The target is a Fic family protein from Actinomycetes, possibly a single domain of it: MGSPRREFVIQLAALYGDLNVLHPFREGNGRAQRAFLAQLGADAGYALNWSGMDPQRNEDASVKSFLGDNNLLEQLLDELITTTG

Our starting binder is an antibody Fv: VH: EVQLVQSGAEVKKPGASVKVSCKASGYTFTSYVIHWVRQAPGQGLEWIGGIIPKVGAAKYRQKFQGRVTMTADTSTSTVYMELSSLRSEDTAVYYCARPPEYSDDDFGPNYFYVWGQGTLVTVSS VL: DVQVTQSPSSLSASVGDRVTITCRSSQSLLSVFGKYPLSWYLHKPGKAPQLLIYEASSRASGVPDRFSGSGSGTDFTLTISSLQPEDFATYYCMQLLKLPPTFGQGTKVEIK

Computed backbone of the complex, before any changes:
Amino acid sequence: MGSPRREFVIQLAALYGDLNVLHPFREGNGRAQRAFLAQLGADAGYALNWSGMDPQRNEDASVKSFLGDNNLLEQLLDELITTTG
Amino acid sequence: EVQLVQSGAEVKKPGASVKVSCKASGYTFTSYVIHWVRQAPGQGLEWIGGIIPKVGAAKYRQKFQGRVTMTADTSTSTVYMELSSLRSEDTAVYYCARPPEYSDDDFGPNYFYVWGQGTLVTVSS
Amino acid sequence: DVQVTQSPSSLSASVGDRVTITCRSSQSLLSVFGKYPLSWYLHKPGKAPQLLIYEASSRASGVPDRFSGSGSGTDFTLTISSLQPEDFATYYCMQLLKLPPTFGQGTKVEIK
């Protein structure tokens, strides 16, 4: 069992991948999806800073998630997290 | 007008391969996943897989893994589905399909809206 | 995989009849957004499938008011309030809570 942060990131990546099952990307994965993930993060004590997201990394991660590999998406989401305290 | 136009009917022998095309028009080809669905005689609809045309990445239903290959040609706005090692059970009408357009304020659609006209593939000895 | 099962497999009806078709999934289709990604399609021989209902109860553009969808959890229903001559077709439900998308086996609606 990993750390609480690690488990949160894994679950968040799985959820994000599920949201995009028919549309793995389109110009940054949609404002509604990002707002929803940010709220889940805030409820768990993790702020997501989407302003630092690299669009190419998001696209690459979303393609891999579509193919069944969430490792890049987990890395991306983990890098977006700040702890709200 | 958004359209998906498929190649014509094919007759194949067992063990051969078939390659069906689906030409897209009326929208930005690279912005949508194209999916393939088939219907065998007397059977229901069955999802085969989908392809992301922008990068050529495809995901297949497990039962077709190893026999199906999907490709895209962005210069002609065309996707292809190739099914190898054909058996009589592969006789079906094959459809390409696309989800509806969505906005940045949507969570992404979870249904198929635009369909090609279908391609009959007959596998007989 | 998430399975969906339709009932009945076929039915005979007359123009003007109320027709009800059910779709049951192997697990709840409730998404984290409080929506049910369950859609209904009409299919006639020689034609492409046509979307009727999405998200369990939303009617697609151009679909007549006589078609309605309902349900929640694992149990969903397509209703045709007054069957018309053009409604004799095979109907399919589909779930897309998770890949792969899965369809019901179909319900053939035939003229009596």

Antibody residues carry HC or LC, for heavy or light chain, and residues without a prefix belong to the target. Numbering runs sequentially along each chain and follows no antibody scheme.

Let's look at the site. A target loop from Val21 to Arg26 runs through its middle. On one side are helical residues, including Asp18, Leu19, Arg31 and Phe36, which meet CDR-H3 and the light chain. On the other, Glu59, Val63, Phe66 and Leu67 face CDR-H2. Every structure and effect we discuss is a model's prediction, untested by experiment.

## Variant 1: HC 110, LC 33

We begin with HC Asn110Arg + LC Phe33Tyr, and predicted affinity is higher than at the start. HC Asn110 only grazes Leu22, whereas the longer arginine lies against it and hydrogen-bonds to the Asp18 backbone. LC Tyr33 keeps Leu19 but lets go of Phe36, and LC Lys98 loses its salt bridge to Asp18. The arginine's reach may explain the gain, though we cannot separate the mutations. Both enter our working design.

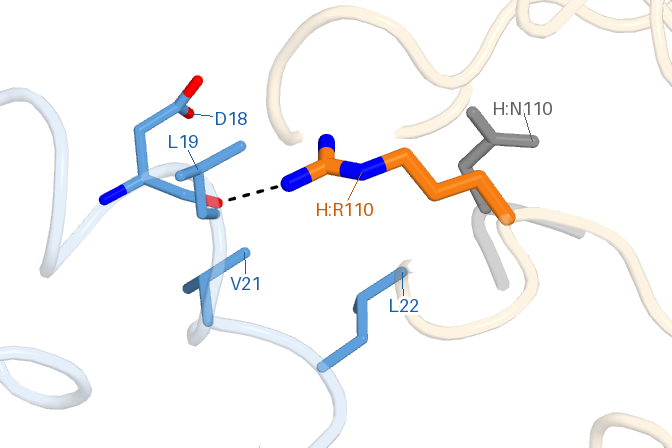
HC Asn110Arg near Asp18 and Leu22, with the old side chain gray, the new one orange and target residues blue. Dashes in these pictures mark polar contacts in a single prediction; the text goes by what most predictions agree on, which may be fewer bonds.

## Variant 2: HC 105, LC 32

HC Asp105Asn + LC Val32Lys leaves predicted affinity about the same. Neutralizing the aspartate removes a salt bridge to Arg31, and the lysine retains Leu15 but not Phe36. New contacts elsewhere, including a backbone hydrogen bond from HC Phe107 to Gln33, may compensate. We keep neither mutation.

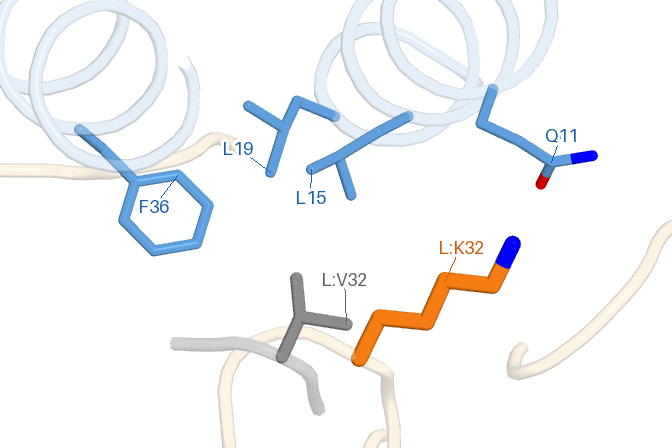
LC Val32Lys beside Leu15, Leu19 and Phe36.

## Variant 3: HC 52 and 57

Next, HC Ile52Asp + HC Ala57Gly underperforms the working design in silico. The aspartate gains a salt bridge to Arg26 but gives up the isoleucine's contacts with Pro24 and Phe25. Glycine lacks the methyl group that rests on Leu67. A charge pair seems poor compensation for this lost nonpolar packing.

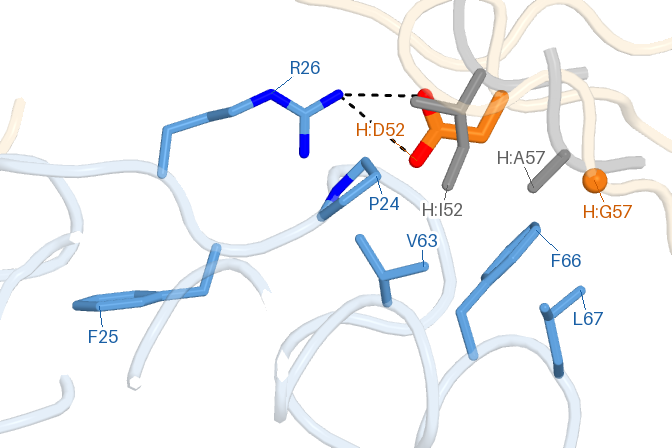
HC Ile52Asp + HC Ala57Gly among Pro24, Phe25, Arg26, Phe66 and Leu67.

## Variant 4: HC 58 and 104

HC Ala58Leu + HC Asp104Ser is computed to be unfavorable. HC 58 hardly reaches the target either way. Serine preserves the backbone-to-backbone bonds with Arg31 and Ala32, but replaces the Arg31 salt bridge with a hydrogen bond and loses the side-chain bonds to the Gly30 and Arg31 backbone. The missing carboxylate is the likelier cause.

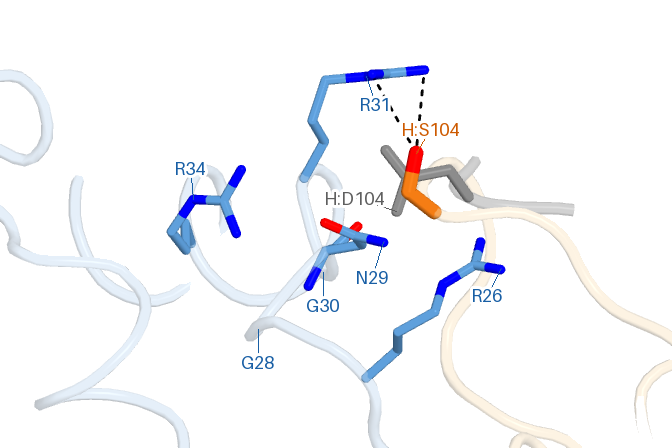
HC Asp104Ser with Asn29, Gly30 and Arg31.

## Variant 5: LC 32 and 97

With LC Val32Tyr + LC Leu97Lys, the computed effect is neutral. Tyrosine touches Leu15 and Phe36 just as valine does, and the lysine stays at the fringe of Asp18 without forming a salt bridge. The working design stands.

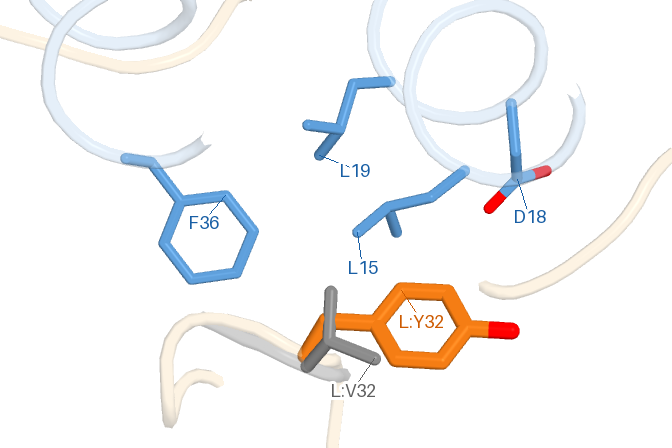
LC Val32Tyr next to Leu15 and Phe36.

## Variant 6: HC 52 and 107

Predicted affinity is lower for HC Ile52Leu + HC Phe107Thr. Leucine keeps the isoleucine's partners. The phenylalanine ring, however, spreads across Leu19, Ala32, Gln33 and Phe36, while threonine offers only a backbone hydrogen bond to Arg26. Uncovering that helical surface probably accounts for the drop.

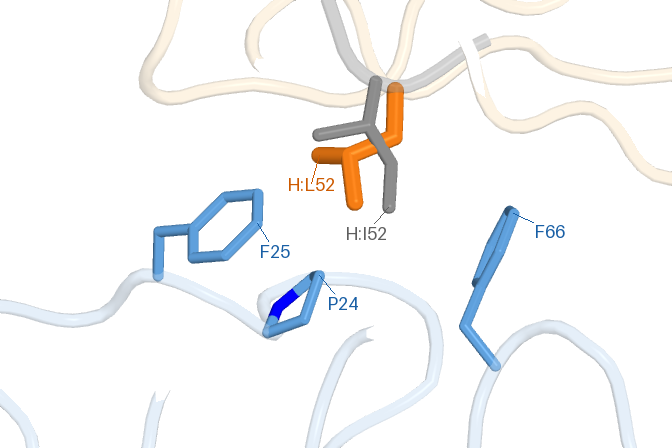
HC Ile52Leu against Pro24, Phe25 and Phe66.

## Variant 7: HC 59 and 102

HC Lys59Phe + HC Tyr102Gln underperforms by a wide margin in silico. In the working design, the lysine lies along Phe66 and bonds to its backbone, while the tyrosine packs and hydrogen-bonds with His23 and Arg26. The variant cannot be placed reliably on the target, so we cannot inspect its contacts or say which mutation costs more.

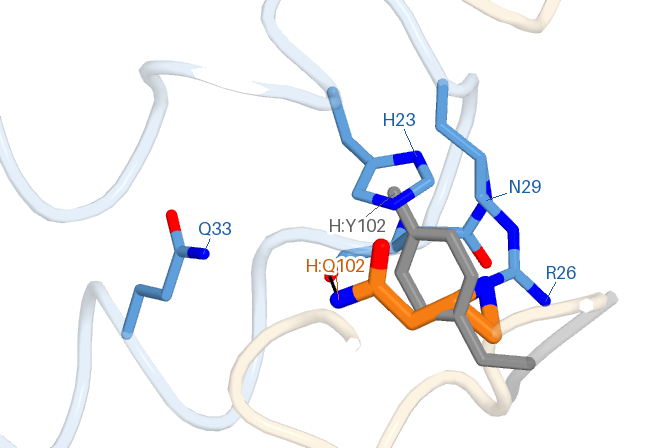
HC Tyr102Gln near His23 and Arg26.

## Variant 8: HC 52, LC 96

HC Ile52Tyr + LC Leu96Ile roughly matches the working design in silico. Tyrosine trades Pro24 and Phe66 for Val63 and hydrogen-bonds to Glu59 and the Phe25 backbone, while HC Lys54 and HC Val55 slip off Phe25. LC 96 touches Leu22 either way. Gains and losses appear to cancel, and we carry neither mutation forward.

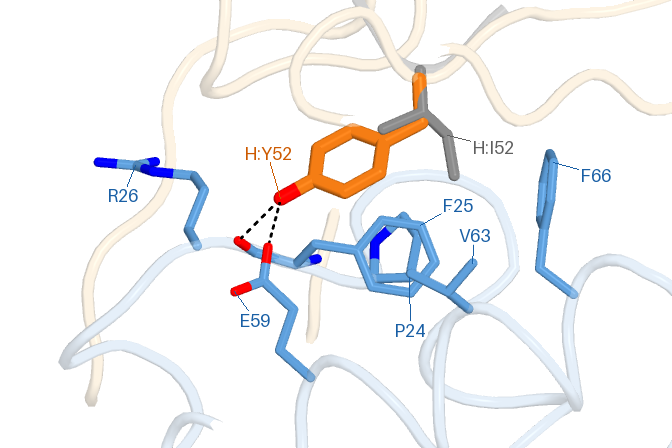
HC Ile52Tyr amid Phe25, Glu59, Val63 and Phe66.

## Variant 9: HC 33, LC 31

HC Val33Ile + LC Ser31Asn is computed to be favorable. Valine touches Pro24, and isoleucine, one carbon larger, also reaches Leu22 and Phe66, linking the target's loop and helix. LC 31 makes no lasting contact before or after, so better hydrophobic filling at HC 33 is the plausible explanation. Both mutations join the working design.

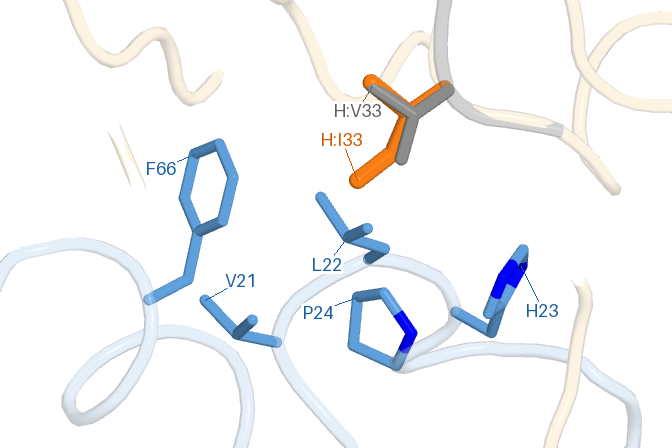
HC Val33Ile with Leu22, Pro24 and Phe66.

## Variant 10: HC 33 and 58

For HC Ile33Tyr + HC Ala58Ile, predicted affinity is lower. Tyrosine retains Leu22 and Phe66 but loses Pro24, and HC 58 remains peripheral. HC Ala57 also leaves Leu67, and LC Leu99 leaves Leu22. Perhaps the ring is too bulky for the space that isoleucine fills.

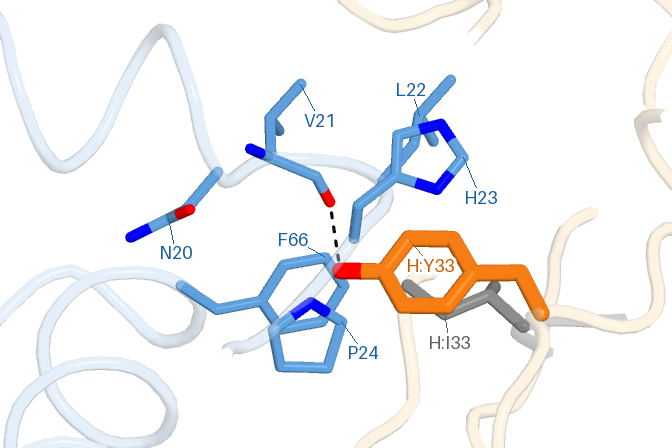
HC Ile33Tyr beside Leu22, Pro24 and Phe66.

## Variant 11: HC 99 and 108

HC Pro99Ser + HC Gly108Pro outperforms the working design in silico. Packing against His23 passes from HC 99 to the new proline, and HC Arg110 shifts its packing from Leu22 to Asp18. Replacing flexible glycine with proline may help hold CDR-H3 in its bound shape, although the serine could contribute too. We keep both.

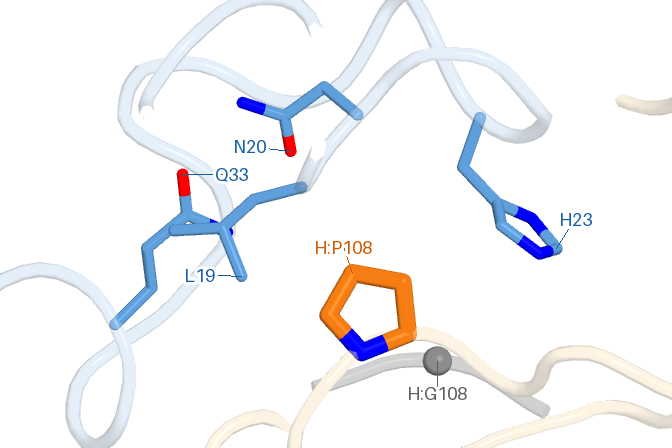
HC Gly108Pro near Leu19, His23 and Gln33.

## Variant 12: HC 59 and 107

HC Lys59Leu + HC Phe107His is computed to be strongly unfavorable. No dependable bound structure emerges, so we reason from the old contacts. Leucine cannot make the lysine's hydrogen bond to the Phe66 backbone, and histidine offers a smaller, more polar cover for Ala32, Gln33 and Phe36. Either could matter.

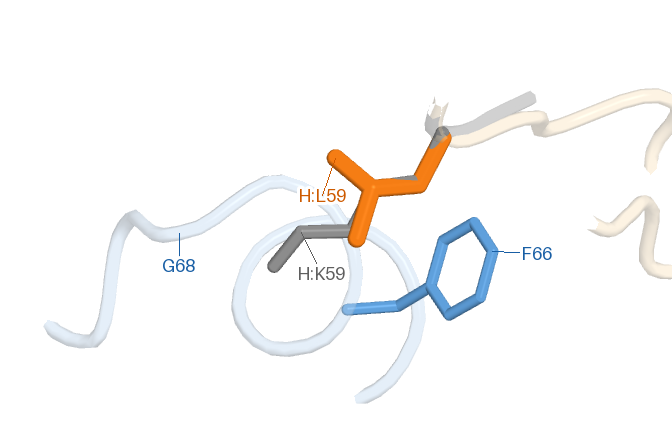
HC Lys59Leu beside Phe66 and Gly68, with the variant overlaid on the working design's pose.

## Variant 13: HC 101, LC 33

HC Glu101Lys + LC Tyr33Phe gives lower predicted affinity. The direct contacts don't explain this: HC 101 has no steady partner, and both rings at LC 33 now touch Leu19 and Phe36. Elsewhere, HC Asp104 loses a salt bridge to Arg26 and HC Lys54 leaves Phe25, so the effect may be indirect.

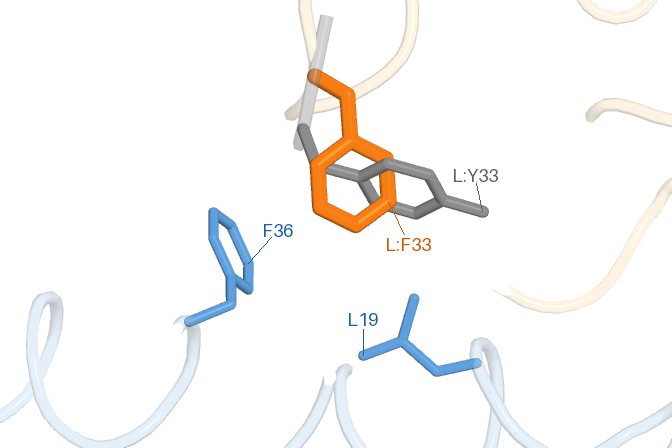
LC Tyr33Phe against Leu19 and Phe36.

## Variant 14: HC 99 and 109

Predicted affinity is far lower with HC Ser99Gln + HC Pro109Gln. Where serine only brushes His23, HC Gln99 packs against it and hydrogen-bonds to both it and the Leu22 backbone. HC Gln109 keeps the backbone bond to His23 but loses the proline's packing, and HC Tyr102 loses its backbone bond to Arg26. A looser or crowded loop might outweigh the added hydrogen bonds.

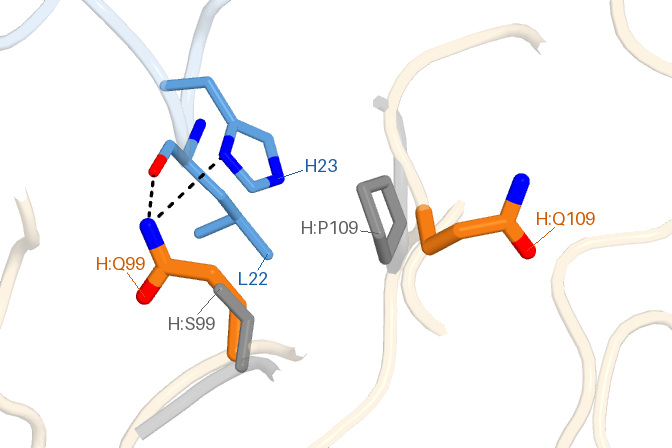
HC Ser99Gln + HC Pro109Gln around Leu22 and His23.

## Variant 15: HC 108, LC 99

In silico, HC Pro108Asn + LC Leu99Phe underperforms. Asparagine still touches His23 and adds hydrogen bonds to Arg26 and the Leu19 backbone, while phenylalanine reaches Leu22 as well as Val21. But HC Tyr102 and HC Pro109 lose their backbone bonds to Arg26 and His23, respectively, which is consistent with the proline supporting the loop's shape.

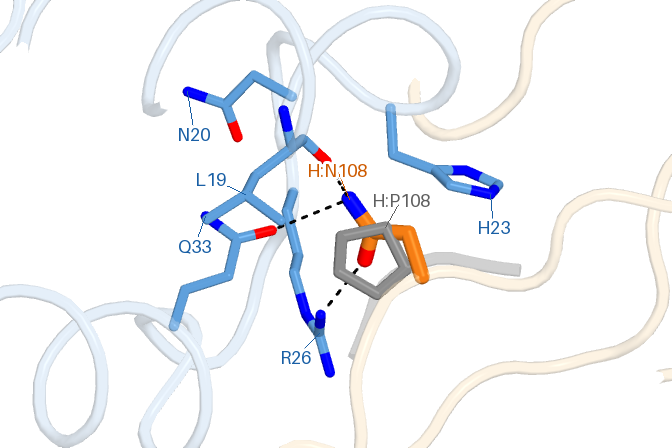
HC Pro108Asn with Leu19, His23 and Arg26.

## Variant 16: HC 33 and 110

HC Ile33Val + HC Arg110Asn restores two starting residues and is computed to be highly unfavorable. Valine keeps Pro24 but falls short of Leu22 and Phe66. Asparagine loses the arginine's hold on Asp18, which by now includes a salt bridge. Together, these positions appear to matter greatly, though their separate shares remain unknown.

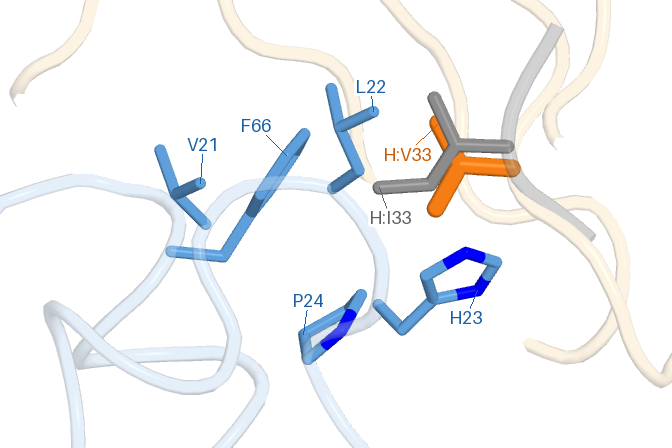
HC Ile33Val near Leu22, Pro24 and Phe66.

## The resulting design

The best design overall is variant 11, carrying HC Val33Ile + HC Pro99Ser + HC Gly108Pro + HC Asn110Arg + LC Ser31Asn + LC Phe33Tyr. Its predicted affinity is far higher than at the start, and its interface is modelled with moderate confidence.

Here is its sequence: VH: EVQLVQSGAEVKKPGASVKVSCKASGYTFTSYIIHWVRQAPGQGLEWIGGIIPKVGAAKYRQKFQGRVTMTADTSTSTVYMELSSLRSEDTAVYYCARSPEYSDDDFPPRYFYVWGQGTLVTVSS VL: DVQVTQSPSSLSASVGDRVTITCRSSQSLLNVYGKYPLSWYLHKPGKAPQLLIYEASSRASGVPDRFSGSGSGTDFTLTISSLQPEDFATYYCMQLLKLPPTFGQGTKVEIK

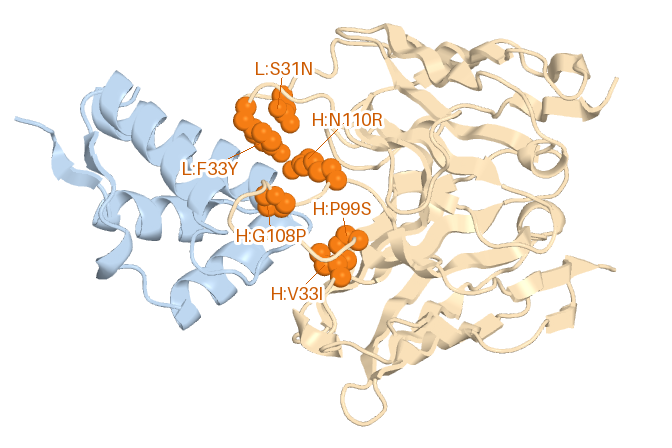
The whole final complex, with the target pale blue, the binder pale orange and side chains that differ from the start as orange spheres.

So what does this target want? Our mutations come in pairs, so preferences at single positions are inferences.

For packing, the predictions favor a medium-sized aliphatic residue at HC 33, spanning Leu22, Pro24 and Phe66, and phenylalanine at HC 107, covering Ala32, Gln33 and Phe36. HC 52 suits isoleucine and appears to tolerate tyrosine. The light chain adds a hydrophobic rim, where LC 32 seems permissive.

For polar contacts, they favor arginine at HC 110 against Asp18, aspartate at HC 104 between Arg26 and Arg31, and lysine at HC 59 reaching the Phe66 backbone. Around His23, they favor tyrosine at HC 102 and prolines at HC 108 and 109.

They argue against shrinking HC 33 or making it aromatic, putting small polar groups on the hydrophobic patches, removing those charged anchors, and trading the paired prolines for extra hydrogen bonds.